# Fitting a minibinder to a Thermoprotei peptidase A2 domain

An arginine, long and positively charged, sits on a strand of our target, a peptidase A2 domain-containing protein from Thermoprotei. It shares its site with a valine, an isoleucine and several tyrosines. Facing them is a helical minibinder of 84 residues.

Target sequence, possibly a single domain of the protein: MGSVVVDAEVRGPGGGVGLRVLVDTGFYGDIITTPEKAQGLGMEFKYERVGRLPDGSIVKVKYGGGEIKVKDSVTYGDVEVWPNLKLPTNVDALLGVTALEKFEFRVGSKTGRLERAEPYLL

Starting binder: MSLEEIKRKHREEYKRFYEAVKKEAEENPLGFLSFLASGGFDIIEKMVILDILGIEYKSEEDLERKMDEVIRRARRLKRRIEAQ

Backbone model:
Amino acid sequence: MGSVVVDAEVRGPGGGVGLRVLVDTGFYGDIITTPEKAQGLGMEFKYERVGRLPDGSIVKVKYGGGEIKVKDSVTYGDVEVWPNLKLPTNVDALLGVTALEKFEFRVGSKTGRLERAEPYLL
Amino acid sequence: MSLEEIKRKHREEYKRFYEAVKKEAEENPLGFLSFLASGGFDIIEKMVILDILGIEYKSEEDLERKMDEVIRRARRLKRRIEAQ
């Protein structure tokens, strides 16, 4: 099964920015991105938390709320900014489980694509 | 390898993570909740978290089970807060 990459739009006070997002069902959250990609969002990232990168380093993760649009669905969610995060080529952000739940999307077990889902997600 | 041996072998990593997470828990409860809800912790991180929460664990299996419960509770509380 290949990777699921879709287009998303994230909107802050300065307008909407298109992002290519990798669907990551192992990520509990809405959207994770890098400082470089976050600069274009025009959002305020006023909240912080501790995070740990795969190499064991401890970082401060900054986050804030914004509108997230995927396909024809729009929701409000947290955008997390992780310093030193490495993303695959041509991927701007990760789209996580809580965003999928808000949109009522799922990843089809046989197709590997985003599909409309029942209200209860695993 | 026993949990005691693992902790001893990685004592510097354990200490650094413990201090960072404890400070987060004390100074930023909402951030700490979000951290717990994120899941995906390794064995050192699980031991740190349960030690900070004051939750005893006797074996790796017990550690895993209790950590899973902590994560589930954190996620439930986080959802409840967001719904308000």

Every structure and binding outcome here comes from computational prediction, with nothing measured.

At the start, the binder's Glu13, Asp42 and Glu45 form salt bridges with that arginine, Arg52. Binder helices 1 and 2 lie against the target's strands, while helix 4 reaches its loop residue Tyr28. Each variant carries substitutions in the binder and is compared with the working design, the best one so far.

## E13N and R75N

Problem: Binder Glu13 pairs with target Arg52, and binder Arg75 rests on target Tyr28. Turning both into asparagine would impair recognition. True?

Solution: True, predicted recognition is greatly impaired, and no reliable pose emerges. The lost negative charge is a plausible cause, though the two effects cannot be separated.

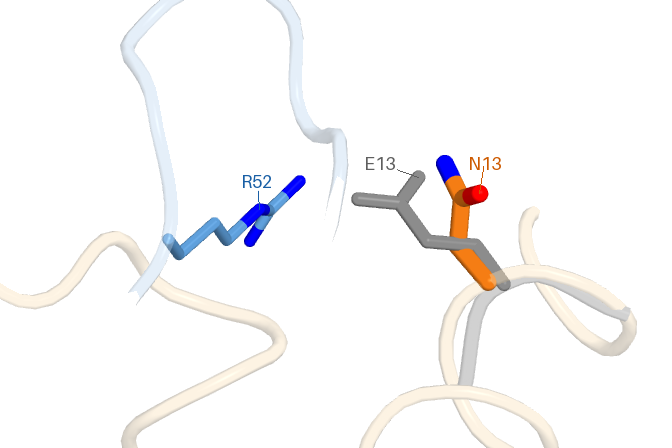
E13N laid onto the earlier pose near Arg52, with the old side chain gray, the new one orange and target residues blue. Dashes in these pictures mark polar contacts in a single prediction; the text goes by what most predictions agree on, which may be fewer bonds.

## F17L, F35I and R79I

Problem: The binder's Phe17 touches target Arg52 and Ile58, its Phe35 touches Val50, and its Arg79 hydrogen-bonds to Tyr28. Does this variant bind less or more avidly?

Solution: Far less avidly in the prediction, with no convincing placement. Trimming two aromatic side chains while removing a hydrogen bond may be too much at once.

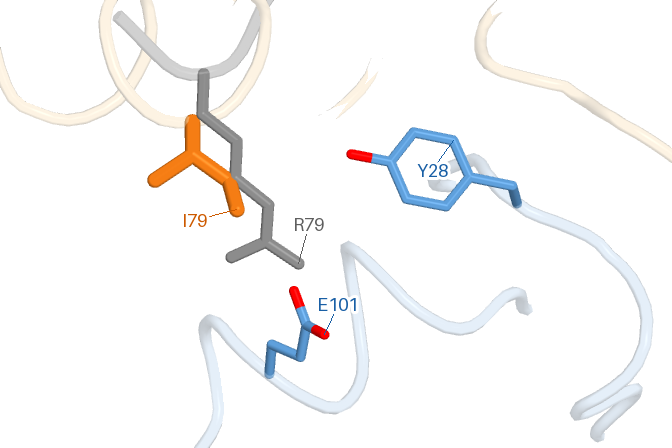
R79I laid onto the earlier pose, with target Tyr28 and Glu101.

## R75W

Problem: Binder Arg75, on helix 4, leans against target Tyr28. Does tryptophan here sacrifice binding strength?

Solution: Yes, predicted strength drops. Trp75 leaves Tyr28 and only grazes target Lys102, although binder Arg16 gains contact with target Ile58. A flexible, charged side chain may suit this spot better than a rigid ring system.

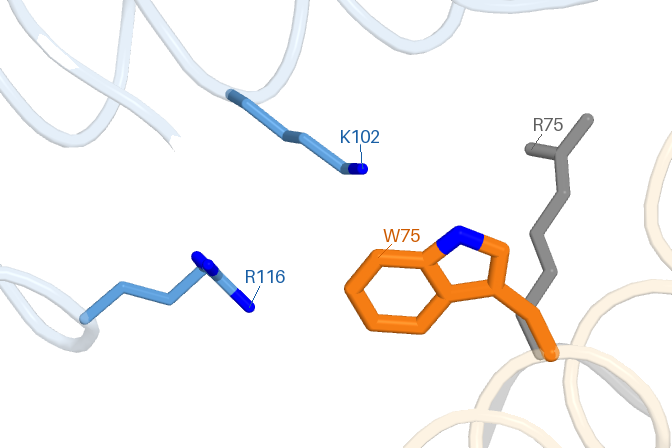
R75W with target Lys102 and Arg116, the old binder laid onto the new pose.

## S34K and R75M

Problem: Binder Ser34, on helix 2, brushes target Arg49 and Tyr63, while binder Arg75 meets Tyr28. Lysine and methionine in their places would impair recognition. True?

Solution: True, modelled recognition suffers badly and the pose is uncertain. Lysine might repel target Arg49, but the methionine could equally be responsible.

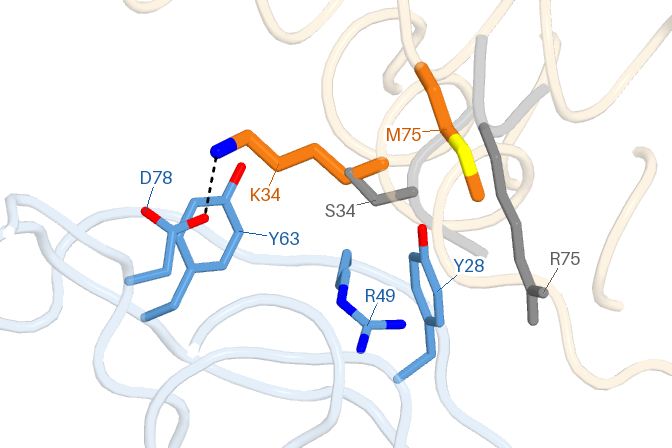
S34K and R75M with target Tyr28, Arg49, Tyr63 and Asp78.

## S38Y, R75E and E82K

Problem: The binder's loop residue Ser38 skims target Tyr28 and Arg49, its Arg75 contacts Tyr28, and its Glu82 sits near the similarly charged Asp78. Is binding less or more avid after these substitutions?

Solution: Predicted binding is much less avid, without a dependable pose. Any repulsion relieved by E82K seems outweighed, perhaps by the bulky tyrosine or the reversed charge at position 75.

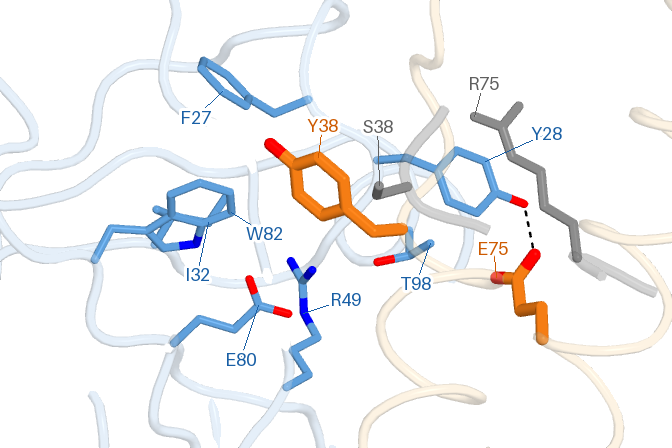
S38Y and R75E among target residues including Tyr28, Arg49 and Thr98.

## R16K and S34H

Problem: Binder Arg16, on helix 1, just reaches target Ile58, and binder Ser34 lightly touches Arg49 and Tyr63. Do these substitutions sacrifice strength?

Solution: No, predicted strength improves, and this variant replaces the start as the working design. Lys16 still only brushes Ile58, but His34 settles against target Tyr63. That ring contact is the likelier explanation, though neither substitution is tested alone.

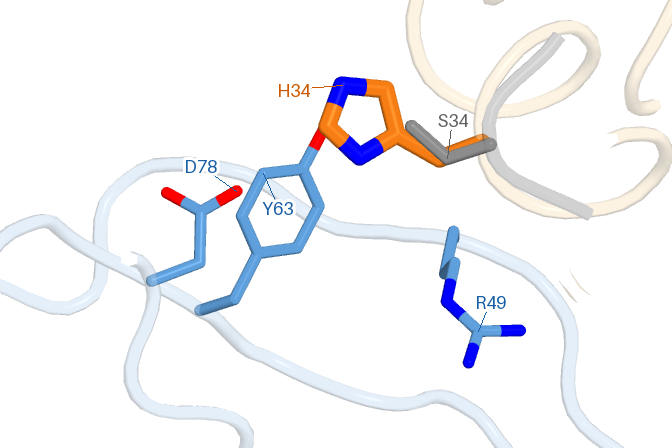
S34H with target Arg49, Tyr63 and Asp78.

## I44L

Problem: Binder Ile44, on helix 3, has no lasting contact with the target. Leucine here would impair recognition. True?

Solution: Not true; computed recognition improves, and I44L is kept. Leu44 makes no steady contact either, so the contacts do not explain the gain. Leucine's greater preference for helices may contribute.

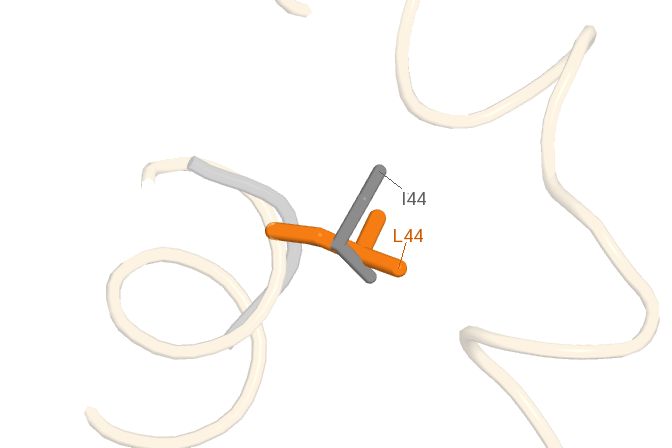
I44L, with no target residue near enough to draw.

## E12D, S38P and E45N

Problem: The binder's Glu12 has no steady partner, its Ser38 grazes target Tyr28 and Arg49, and its Glu45 forms a salt bridge with Arg52. Does this variant bind less or more avidly?

Solution: Less avidly, by prediction. Pro38 takes over from binder Arg75 against target Tyr28, and the binder's Arg75 and Lys78 form salt bridges with target Glu101 and Asp78, respectively. However, Asn45 offers Arg52 only a hydrogen bond, a downgrade that may outweigh those gains.

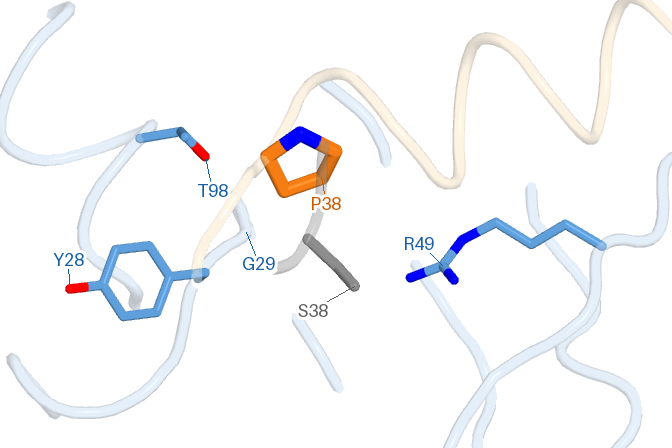
S38P with target Tyr28, Gly29, Arg49 and Thr98.

## F17Q, G31I and S38F

Problem: Binder Phe17 lies against target Arg52 and Ile58. The binder's Gly31 skims target Glu48, Arg49 and Tyr63, and its Ser38 skims Tyr28 and Arg49. These substitutions would impair recognition. True?

Solution: True, predicted recognition falls steeply, leaving no trustworthy pose. Large side chains may crowd the two small positions, and glutamine may be too polar beside Ile58.

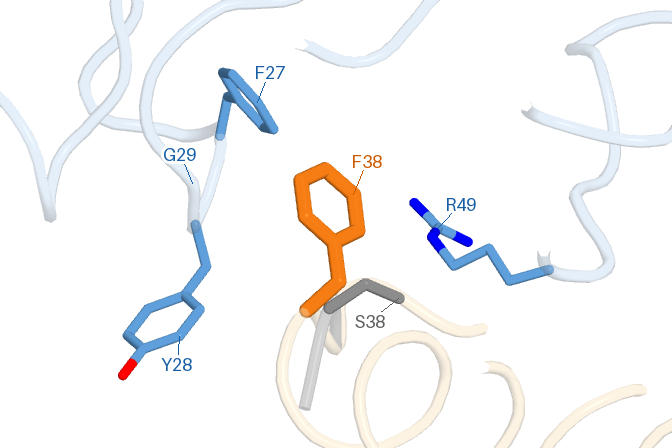
S38F laid onto the earlier pose, with target Phe27, Tyr28, Gly29 and Arg49.

## K9E and H10R

Problem: Neither Lys9 nor His10, on binder helix 1, touches the target consistently. Does replacing them sacrifice strength?

Solution: No, predicted strength is roughly preserved, and the working design stays. Arg10 approaches the like charge of target Arg52, binder Lys78 pairs with target Asp78, and binder Arg75 leaves Tyr28. These effects may cancel.

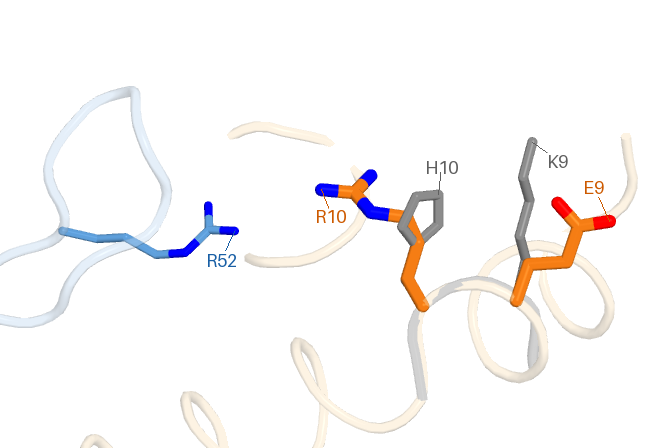
H10R and K9E with target Arg52, the old binder laid onto the new pose.

## H34S, F35L and A83S

Problem: Binder His34 and Phe35 rest on target Tyr63 and Val50, respectively, while binder Ala83 has no regular contact. Is this variant a less or more avid binder?

Solution: About equally avid as modelled, so it is not adopted. Ser34 hydrogen-bonds to Tyr63, and Leu35 only brushes target Arg49 and Val50. Binder Ala20 now meets Val50, possibly compensating.

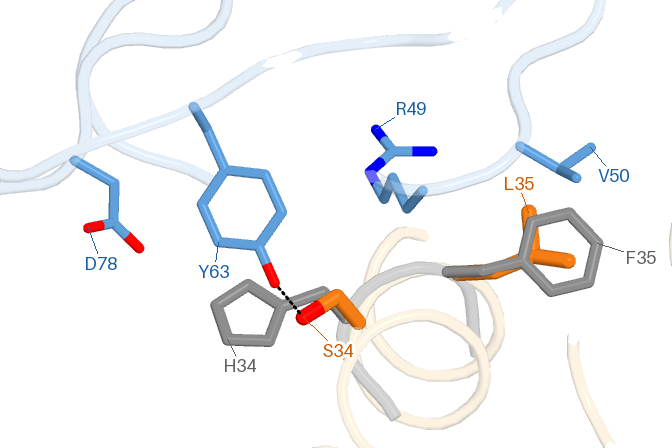
H34S and F35L with target Arg49, Val50, Tyr63 and Asp78.

## H10R, S38P and I52V

Problem: The binder's His10 and Ile52 lack steady contacts, and its Ser38 just reaches target Tyr28 and Arg49. These substitutions would impair recognition. True?

Solution: Not true; predicted recognition improves, and all three join the working design. Pro38 again replaces Arg75 against Tyr28, and the salt bridges to target Glu101 and Asp78 reappear. Binder Glu13 gains packing against target Arg52, Arg10 sits near that same positive charge, and Val52 has no steady contact. The proline arrangement plausibly pays off now that binder Glu45 is intact, though it is not isolated.

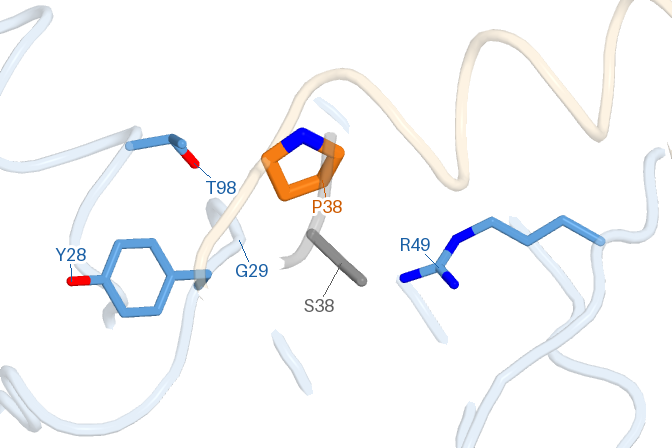
S38P beside target Tyr28, Gly29, Arg49 and Thr98.

## F17V and F35Y

Problem: Binder Phe17 contacts target Arg52 and Ile58, and binder Phe35 covers Val50. Do valine and tyrosine sacrifice strength?

Solution: No, computed strength is about the same, and the working design is unchanged. Val17 still meets Arg52 and Tyr35 still covers Val50. That appears sufficient, even though position 17 loses Ile58 and binder Glu13 stops packing against Arg52.

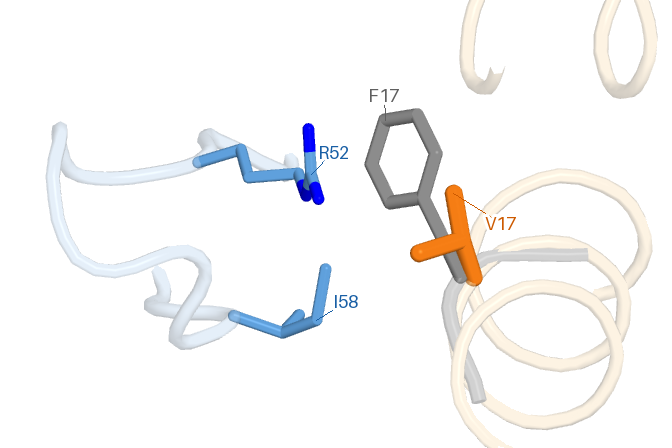
F17V with target Arg52 and Ile58.

## E13A, E24R and E45D

Problem: Binder Glu13 and Glu45 pair with target Arg52. Binder Glu24 lies on target Arg49 and Val50, hydrogen-bonding to the latter's backbone. Does this variant bind less or more avidly?

Solution: Far less avidly by prediction, with no settled pose. Each change could hurt: alanine removes a charge, aspartate shortens the reach, and arginine brings positive charge toward Arg49.

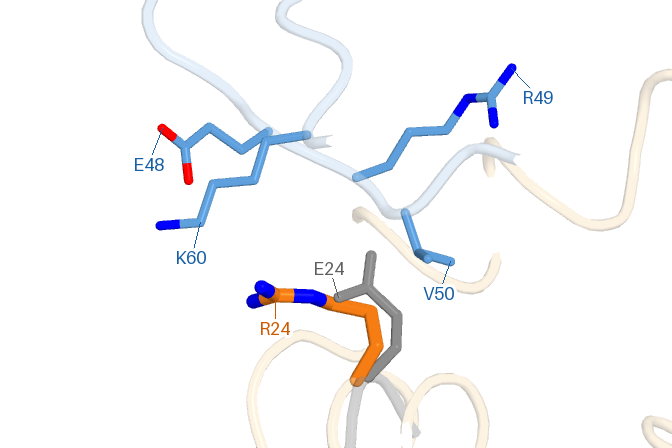
E24R laid onto the earlier pose, with target Glu48, Arg49, Val50 and Lys60.

## G39W

Problem: Gly39, in a binder loop, makes glancing contact with target Tyr28. Tryptophan here would impair recognition. True?

Solution: True, modelled recognition is much poorer. Trp39 also just grazes Tyr28, so the contacts offer little explanation. The loop may need a backbone shape that glycine adopts easily.

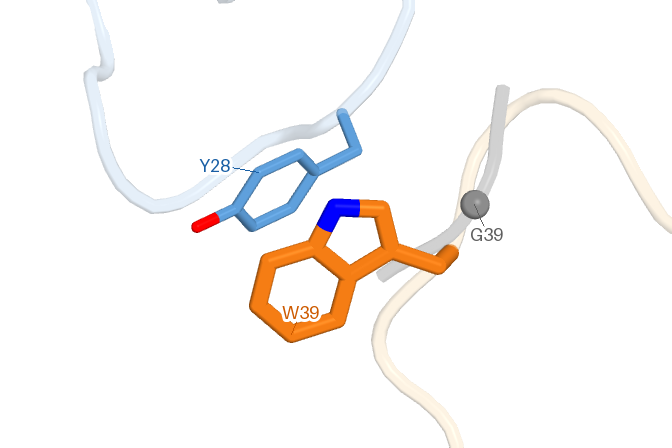
G39W with target Tyr28.

## E45V

Problem: Binder Glu45, on helix 3, lies along target Arg52 and forms a salt bridge with it. Does valine sacrifice strength?

Solution: Yes, a great deal of predicted strength is lost, along with any reliable pose. This lone substitution shows that the position matters, probably because short, uncharged valine cannot pair with arginine.

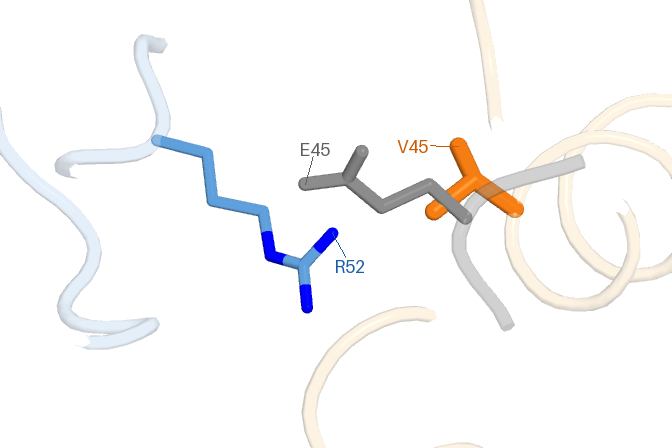
E45V with target Arg52.

## F35Y, L44R and E45N

Problem: The binder's Phe35 rests on target Val50, its Leu44 now brushes target Arg52, and its Glu45 pairs with that arginine. Do these substitutions make binding less or more avid?

Solution: Much less avid, as computed. Tyr35 holds Val50, but Arg44 puts positive charge beside Arg52 while Asn45 supplies only a hydrogen bond. Binder Glu13 and Lys16 also lose packing. A poorer charge balance around Arg52 is the likely cause.

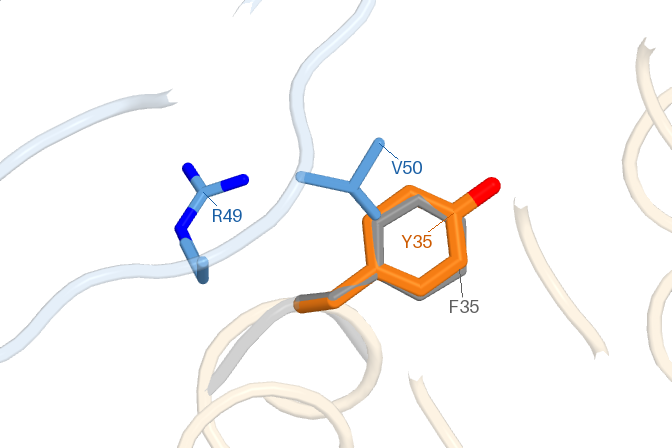
F35Y with target Arg49 and Val50.

## G39Y

Problem: Binder Gly39 only skims target Tyr28. Does tyrosine here sacrifice strength?

Solution: Yes, predicted strength falls sharply, even though Tyr39 presses against target Tyr28 and Glu101 and hydrogen-bonds to the latter. As with tryptophan, the cost may lie in distorting the binder's loop, which added contacts do not repay.

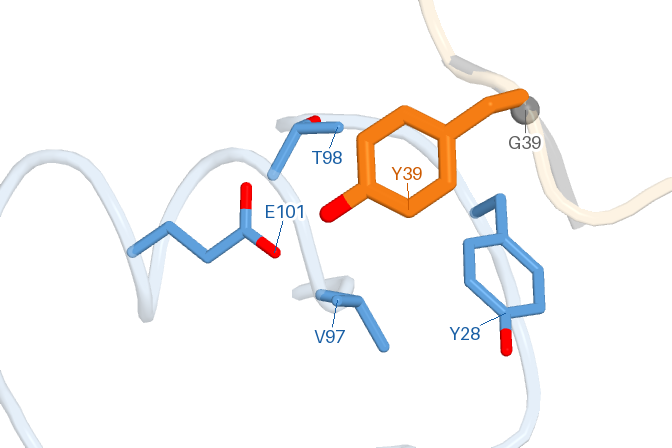
G39Y with target Tyr28, Val97, Thr98 and Glu101.

## E13Q, F35Y and E82N

Problem: The binder's Glu13 pairs with target Arg52, its Phe35 meets Val50, and its Glu82 touches Tyr76 near Asp78. These substitutions would impair recognition. True?

Solution: True, expected recognition is far worse, and the placement is unclear. Since F35Y is tolerated alongside F17V, suspicion falls on the neutralized Glu13, although E82N may contribute.

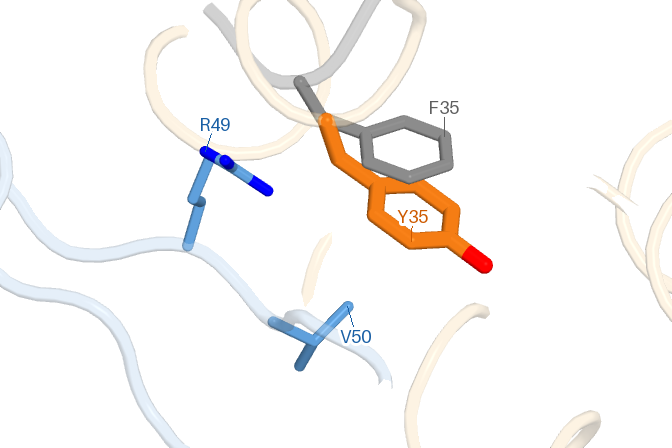
F35Y beside target Arg49 and Val50.

## The final design

The best design overall is the H10R, S38P and I52V variant, which also inherits R16K, S34H and I44L. It is predicted to bind far better than the start, with a confidently modelled interface.

Final binder: MSLEEIKRKRREEYKKFYEAVKKEAEENPLGFLHFLAPGGFDILEKMVILDVLGIEYKSEEDLERKMDEVIRRARRLKRRIEAQ

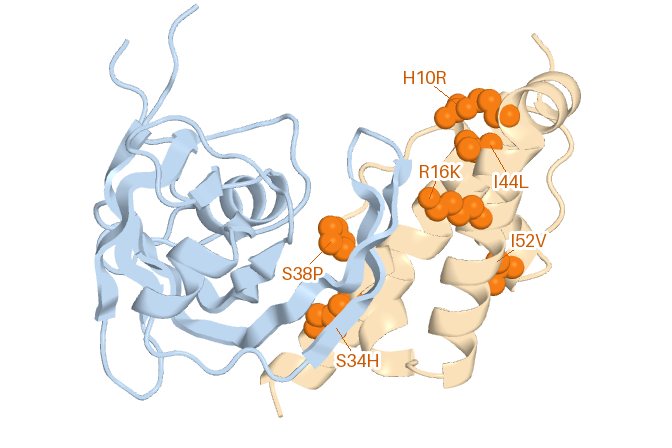
The final complex, with the target pale blue, the binder pale orange and side chains that differ from the start as orange spheres.

## What this target wants

Above all, the predictions favor acidic side chains around target Arg52, supplied by binder Glu13, Asp42 and Glu45. Every variant that alters Glu13 or Glu45 fares worse, although only Glu45 is changed alone and Asp42 is never varied.

Along the target's strands, they favor nonpolar cover for Ile58 and Val50, provided by binder Phe17, Ala20 and Phe35. There is some latitude: valine at 17 and leucine or tyrosine at 35 appear in variants that hold level. Binder Glu24 and Asn28 hydrogen-bond to the target's backbone, and either histidine or serine at 34 can engage target Tyr63.

Near target Tyr28, the favored arrangement has binder Pro38 against the ring and glycine at 39, with binder Arg75 and Lys78 pairing with target Glu101 and Asp78. Leucine is preferred to isoleucine at binder position 44, for reasons the contacts leave open.

The predictions argue against removing negative charge around target Arg52, placing tryptophan at binder position 75, or putting a large aromatic residue at position 39, even one that makes new contacts.